The target is the superoxide response transcriptional regulator SoxS from Enterobacterales.

Target sequence: MSHQQIVQTLIEWIDEHIDQPLNIDVVARKSGYSKWYLQRMFRQVMHQTLGDYIRQRRLSMAAVELRTTQRPIFDIAMDLGYVSQQTFSRVFRREFDRTPSDYRHQISA

Starting binder sequence: SLSPEQEAILFKADLHIARKNLRRDGFSEEEVRAMLKEMAVDLGPVAAARFDATLRELDEEEAASQ

In silico complex, binder last:
Amino acid sequence: MSHQQIVQTLIEWIDEHIDQPLNIDVVARKSGYSKWYLQRMFRQVMHQTLGDYIRQRRLSMAAVELRTTQRPIFDIAMDLGYVSQQTFSRVFRREFDRTPSDYRHQISA
Amino acid sequence: SLSPEQEAILFKADLHIARKNLRRDGFSEEEVRAMLKEMAVDLGPVAAARFDATLRELDEEEAASQ
């Protein structure tokens, strides 16, 4: 199986499990690959670390949750594994240029 | 599985992140637009068809946020 095929399979699994605790240790146990080998494959195919990919995917899913649900922002942050809503809000604002609350209430769809 | 509404919002969020990454890497706005279009085409026909409207939304939001 090529590195591209392996990474594609991992991406699909990550997307299916993005709402659960995920880090490189979890992905390594699931896949049976060493953490080093996973990072090498991921950098080769995706041009970013596995950790960066997971973080960006979670922020994108948070954007979906903010716009399509009324779940408290605190609960969204905790489900994504942030230690506090403050930390989540800072990271989200850095990525999307507005707070989670502002993003939720944007008029443009 | 995501609803069509959820997929549209996800696409917009992913496009926003990709645009920001490309700008940080020093590409011109013209280059950024072309590269984002290629990404959308690679994702498939639904994403490709949605691209112009989605990018316009992002542009409008950016202009409104000054």

Every structure and every effect on binding described here is a computed prediction rather than a measurement.

The first design makes the mutation E61K in helix 3 of the binder. The starting binder, our initial reference, has no reliable placement on the target, so E61 has no known partners. Here E61K lowers predicted binding. The mutant cannot be placed either, so no contact explains the loss.

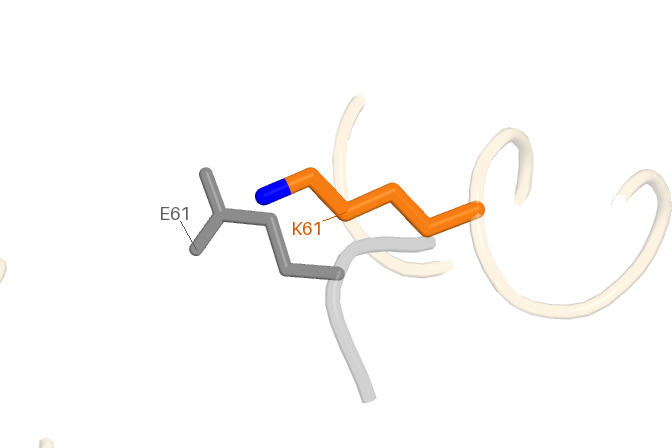
E61K is shown with the old binder laid onto the new pose, the old side chain gray and the new one orange; target residues, blue in these close-ups, are too distant to be drawn. Each close-up shows one of several predicted models, with close polar atoms joined by dashes; some don't hold up in repeat predictions, and the text doesn't count them.

Next, N21D puts an acid in place of an amide in binder helix 1, again with no contacts to go on. With N21D, modelled binding weakens. The binding mode stays uncertain, and so does the cause.

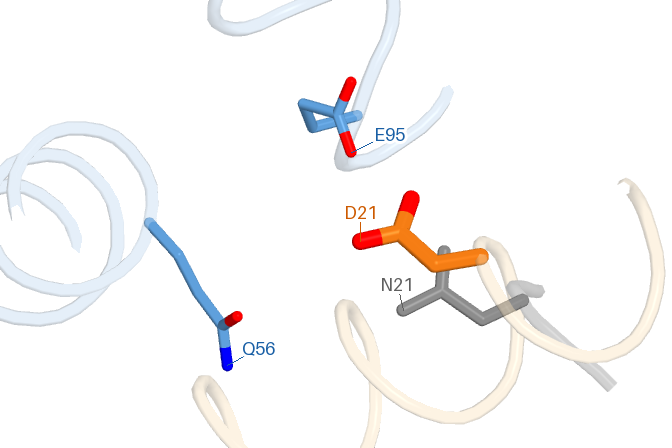
N21D is shown with target Q56 and E95.

L2N swaps a leucine in the binder's N-terminal loop, also without assigned partners, for a polar residue. Adding L2N to the binder should make predicted binding weaker. There is still no dependable complex to interpret.

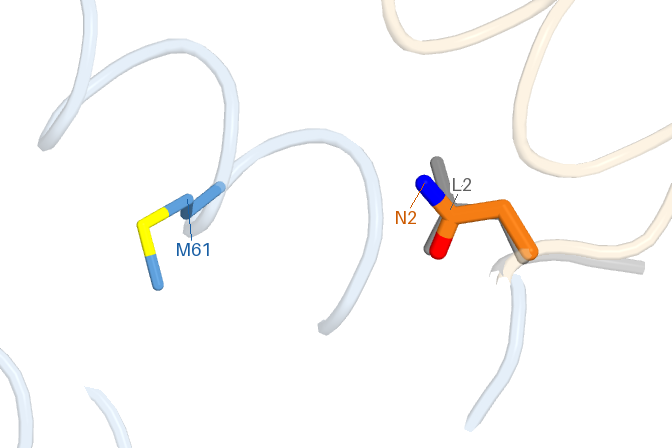
L2N is shown with target M61.

H16F replaces a helix 1 histidine, whose contacts are likewise undefined, with phenylalanine. When H16F is applied, contact with the target is expected to strengthen. The binder now takes a definite position, with F16 against target F96 and D97. A nonpolar ring probably suits the target's phenylalanine better than the more polar histidine does. This design becomes the reference.

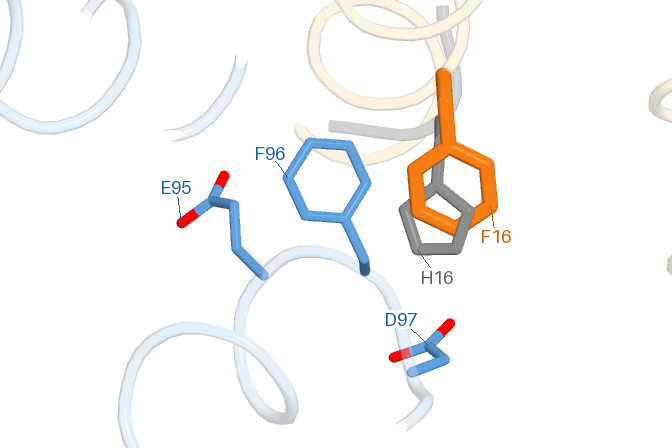
H16F is shown with target E95, F96 and D97.

E61Q removes the charge from binder E61, which now grazes target R98, Q106 and S108. Under the E61Q variant, interaction with the target is predicted to be disfavoured. The placement becomes uncertain again. Glutamine is about the size of glutamate, so the negative charge may matter, perhaps through attraction to target R98.

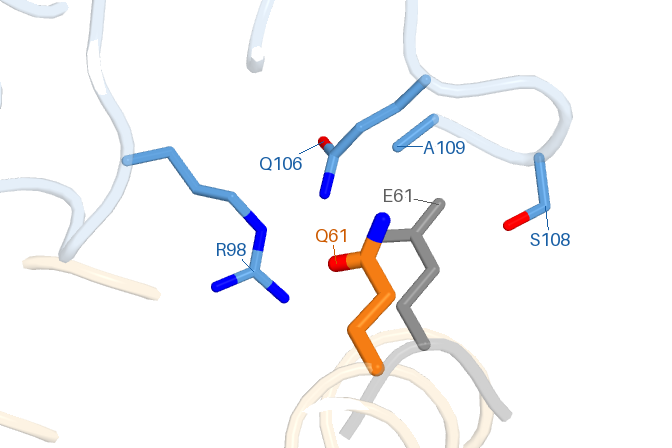
E61Q is shown with target R98, Q106, S108 and A109.

I9Y/F16Y brings two tyrosines into helix 1, where binder I9 rests on target V64 and R67, and binder F16 on target F96 and D97. Here I9Y/F16Y sharply lowers predicted binding. No reliable complex remains. Tyrosine may be too bulky at position 9, or its hydroxyl costly to bury at position 16, but this design cannot separate the two effects.

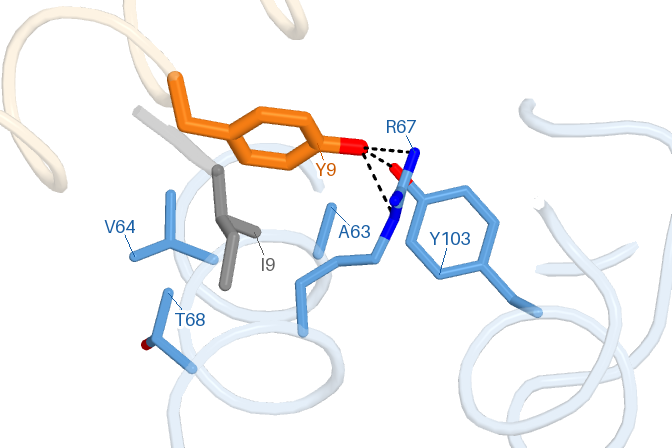
I9Y is shown with target A63, V64, R67, T68 and Y103.

K12V changes a helix 1 lysine that only brushes target S108. With K12V, computed binding weakens. The binder loses its defined position, which so light a contact hardly explains. One possibility is that valine, branched at its beta carbon, supports the helix less well than lysine.

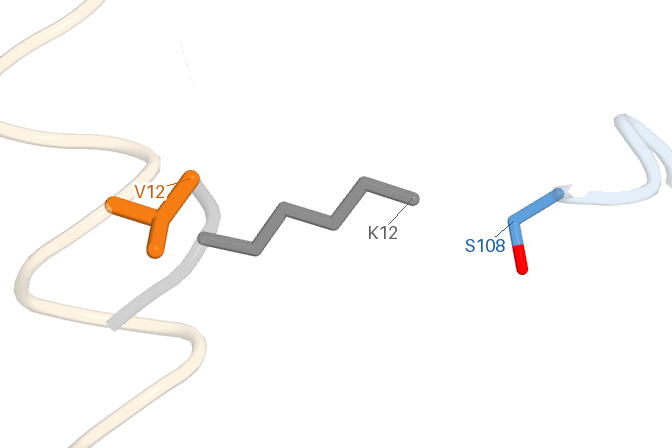
K12V is shown with target S108.

L43A trims a leucine in binder helix 2 that has no consistent contact with the target. Adding L43A to the binder should make modelled binding tighter. A43 has no regular target partner either, so the gain is presumably indirect, perhaps through how the binder's helices fit together. The reference now carries H16F/L43A.

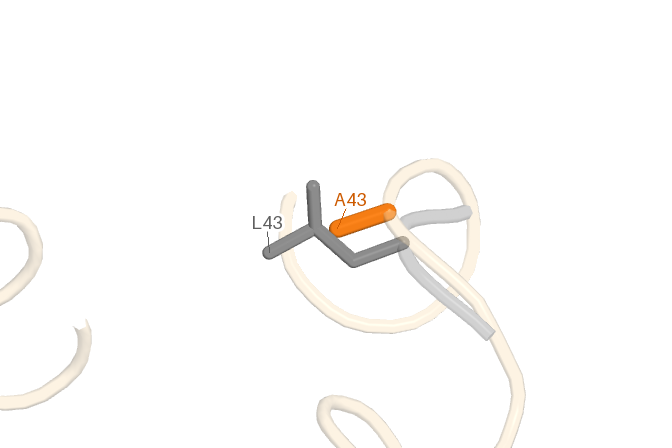
L43A is shown, with no target residue near enough to draw.

Q6Y enlarges a residue early in helix 1, where the glutamine lies against target V64 and T68. When Q6Y is applied, contact with the target is expected to weaken greatly. The binder no longer docks convincingly. A rigid ring may not fit where the slimmer, flexible glutamine does.

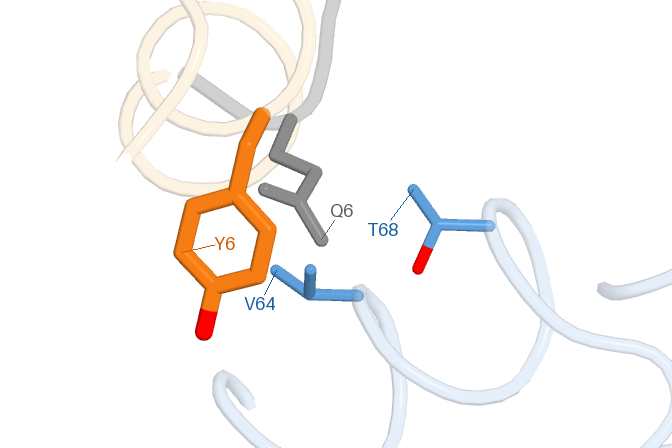
Q6Y is shown with target V64 and T68.

E61K is now tried on the current reference, in which binder E61 hydrogen-bonds to target Q106. Under the E61K variant, interaction with the target is predicted to be strongly disfavoured. The complex becomes ill-defined. Lysine's side chain cannot accept a hydrogen bond, and together with E61Q the result suggests that this position prefers a negative charge.

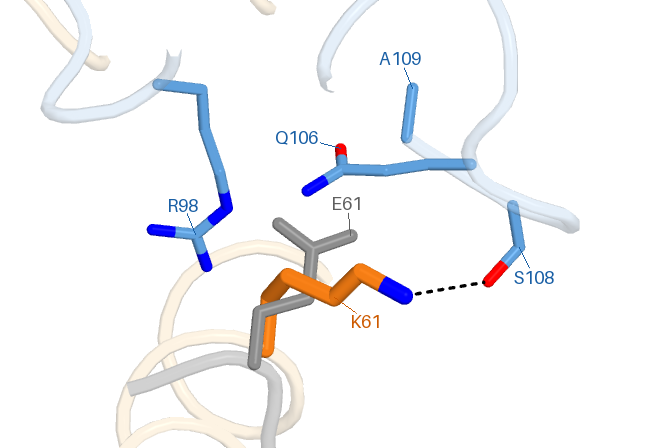
E61K is shown with target R98, Q106, S108 and A109.

K20R exchanges one positive residue for another in helix 1. Binder K20 hydrogen-bonds to the backbone of target R94 and E95 and forms a salt bridge with target D97. Here K20R lowers predicted binding. No dependable placement survives, so charge alone seems insufficient. Lysine's compact ammonium group probably fits among these oxygens in a way that arginine's broad, flat tip cannot.

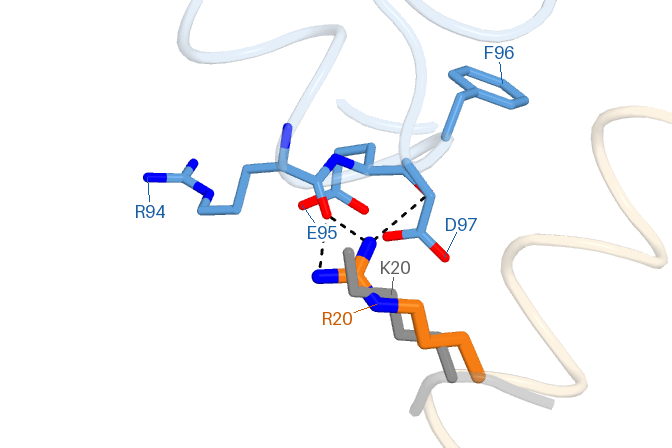
K20R is shown with target R94, E95, F96 and D97.

A13R/K20M alters that same lysine along with A13, a helix 1 residue that sits against target S60 and F96. With A13R/K20M, modelled binding weakens markedly. Neither new side chain can be located reliably on the target. Arginine may crowd the alanine's site, and methionine cannot form the lysine's salt bridge, so either or both could be responsible.

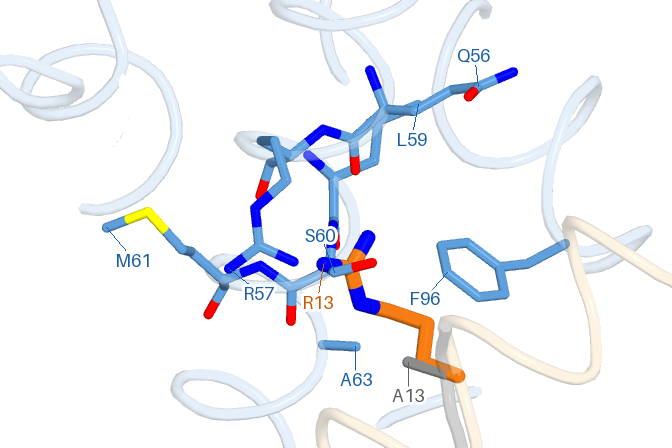
A13R is shown with the variant laid onto the earlier design's pose, among target residues including R57, S60, A63 and F96.

Q6L/I17Q makes one helix 1 position less polar and another more so. Binder Q6 touches target V64 and T68, while binder I17 lies against target Q56, E95 and F96. Adding Q6L/I17Q to the binder should make predicted binding much weaker. The docking becomes uncertain. Lost hydrophobic contact beside target F96 is a plausible cause, though Q6L may also contribute.

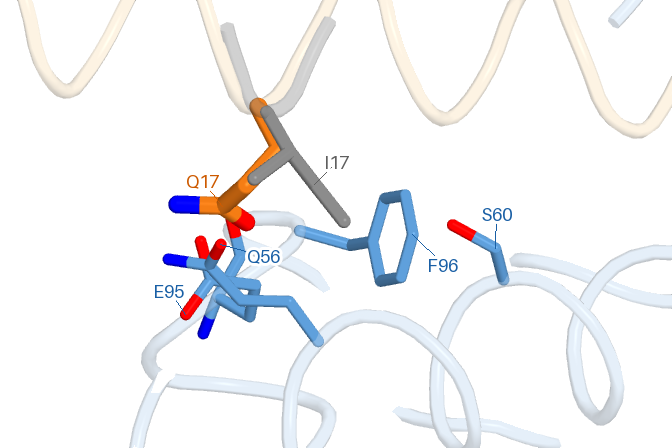
I17Q is shown with the variant laid onto the earlier design's pose, beside target Q56, S60, E95 and F96.

A13T changes only the alanine that faces target S60 and F96. When A13T is applied, contact with the target is expected to weaken substantially. The binder has no clear position afterwards. Threonine adds just a methyl and a hydroxyl, which suggests that the helix approaches too closely here to allow a branched side chain.

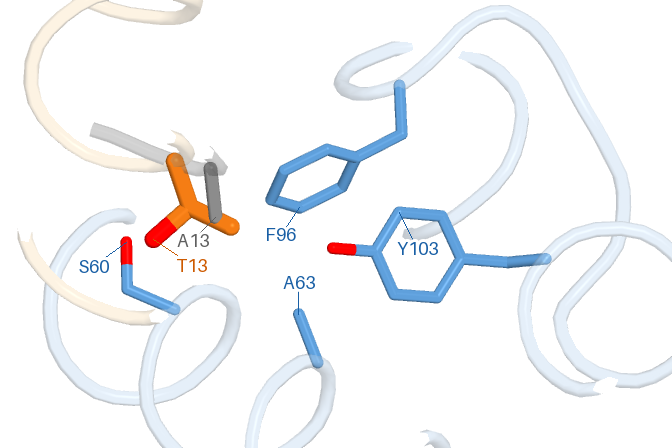
A13T is shown with target S60, A63, F96 and Y103.

I9V/D25E shortens one helix 1 side chain and lengthens another. Binder I9 contacts target V64 and R67, whereas binder D25 has no lasting target partner. Under the I9V/D25E variant, interaction with the target is predicted to be strongly favoured. V9 keeps the same partners, E25 just reaches target H47, and binder E5 now meets target T68. Valine may let the helix settle closer, and glutamate generally stabilises helices better than aspartate, but neither mutation is tested alone. Both join H16F/L43A in the reference.

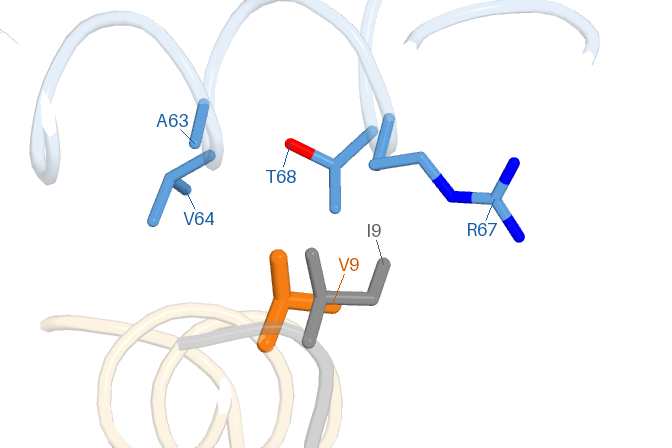
I9V is shown with target A63, V64, R67 and T68.

F16R puts a positive side chain in place of the binder ring that rests on target F96. Here F16R greatly lowers computed binding. R16 still lies against F96, but it also comes close to target R98. Repulsion between the two arginines and the loss of the ring probably outweigh the new contacts elsewhere: a hydrogen bond from binder K12 to the backbone of target A109, and a salt bridge from binder R24 to target E95.

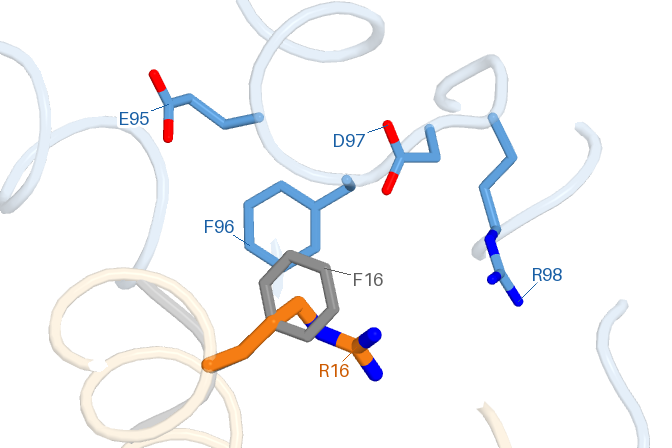
F16R is shown with target E95, F96, D97 and R98.

A13G removes the methyl group that the binder presents to target S60 and F96. With A13G, predicted binding weakens severely. The complex is no longer well defined. Glycine likely leaves a gap and loosens the helix. Since threonine also fares badly, the site appears closely matched to alanine.

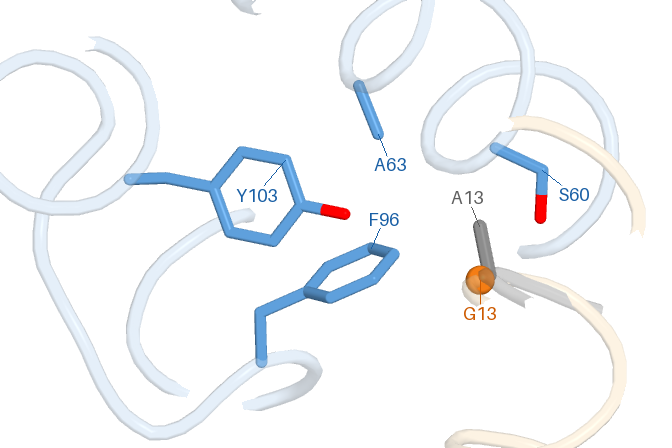
A13G is shown with target S60, A63, F96 and Y103.

I17W places a large aromatic residue where the binder's isoleucine meets target Q56, E95 and F96. Adding I17W to the binder should make modelled binding far weaker. W17 keeps those partners and adds target L59 and S60, while binder F27 reaches target H47. These contacts do not explain the loss, although the bulky ring may strain the fit. Touching more of the target need not mean a better interface.

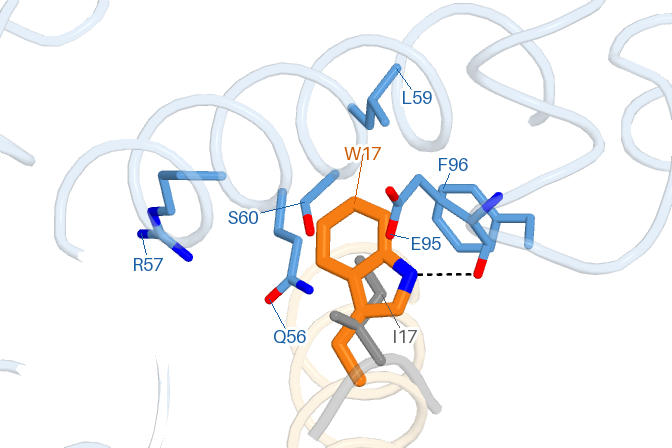
I17W is shown with target Q56, R57, L59, S60, E95 and F96.

F16W enlarges the binder ring that lies on target F96. When F16W is applied, contact with the target is expected to persist at about the same strength. W16 rests against target F96 and D97 and hydrogen-bonds to the backbone of target E95, while binder E61 gains a backbone hydrogen bond with target R98. Tryptophan seems to do the same aromatic job as phenylalanine, with no net benefit from the extra bonds, and the reference keeps F16.

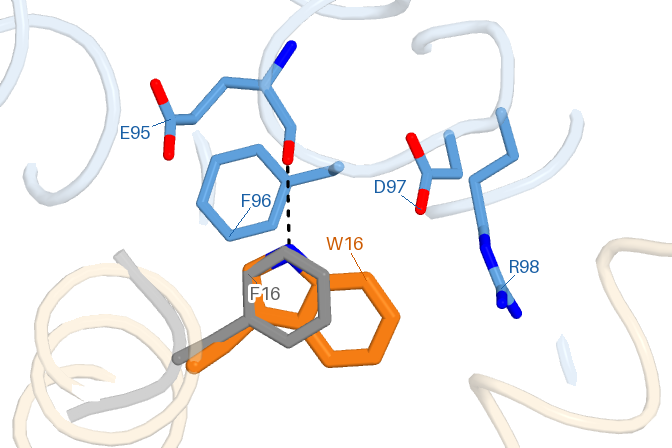
F16W is shown with target E95, F96, D97 and R98.

The best design overall is I9V/H16F/D25E/L43A. Its interface is modelled with confidence, and it is predicted to bind far better than the starting binder.

Final binder sequence: SLSPEQEAVLFKADLFIARKNLRREGFSEEEVRAMLKEMAVDAGPVAAARFDATLRELDEEEAASQ

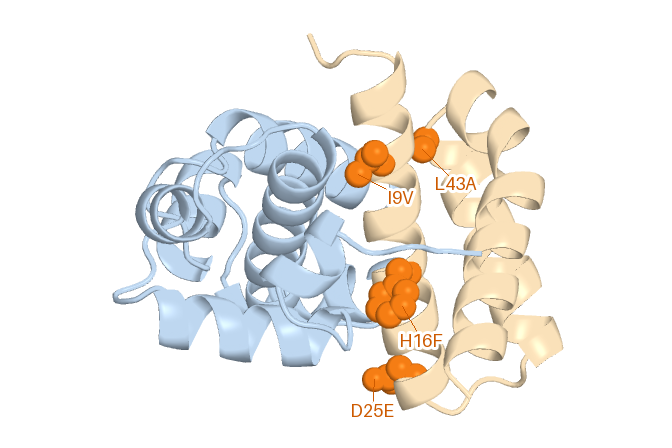
The whole final complex is shown with the target pale blue, the binder pale orange and the side chains that differ from the start as orange spheres.

For SoxS, the predictions favour a binder that lays helix 1 along target residues Q56 to T68 and against target F96. At the centre, they favour alanine at binder position 13, phenylalanine or tryptophan at 16, and a medium-sized hydrophobic residue such as isoleucine at 17. Toward the start of the helix, binder E5, Q6, V9 and L10 cover the patch formed by target S60, V64, R67 and T68, with a compact aliphatic residue appearing to suit position 9.

Polar contacts surround this core. Lysine is preferred at binder position 20, where it engages target D97 and the neighbouring backbone, and glutamate at 61, which hydrogen-bonds to target S108 in the final model. Binder D14 pairs with target R57 and S60, and binder N21 with target Q48 and Q56, although D14 is never varied. Away from the main interface, alanine at 43 helps, while glutamate at 25 is supported only in combination with V9.

The predictions argue against growing or shrinking binder A13, placing bulky rings at 6, 17 and possibly 9, putting a positive charge at 16 or 61, neutralising E61, and substituting valine at 12 or even arginine at 20.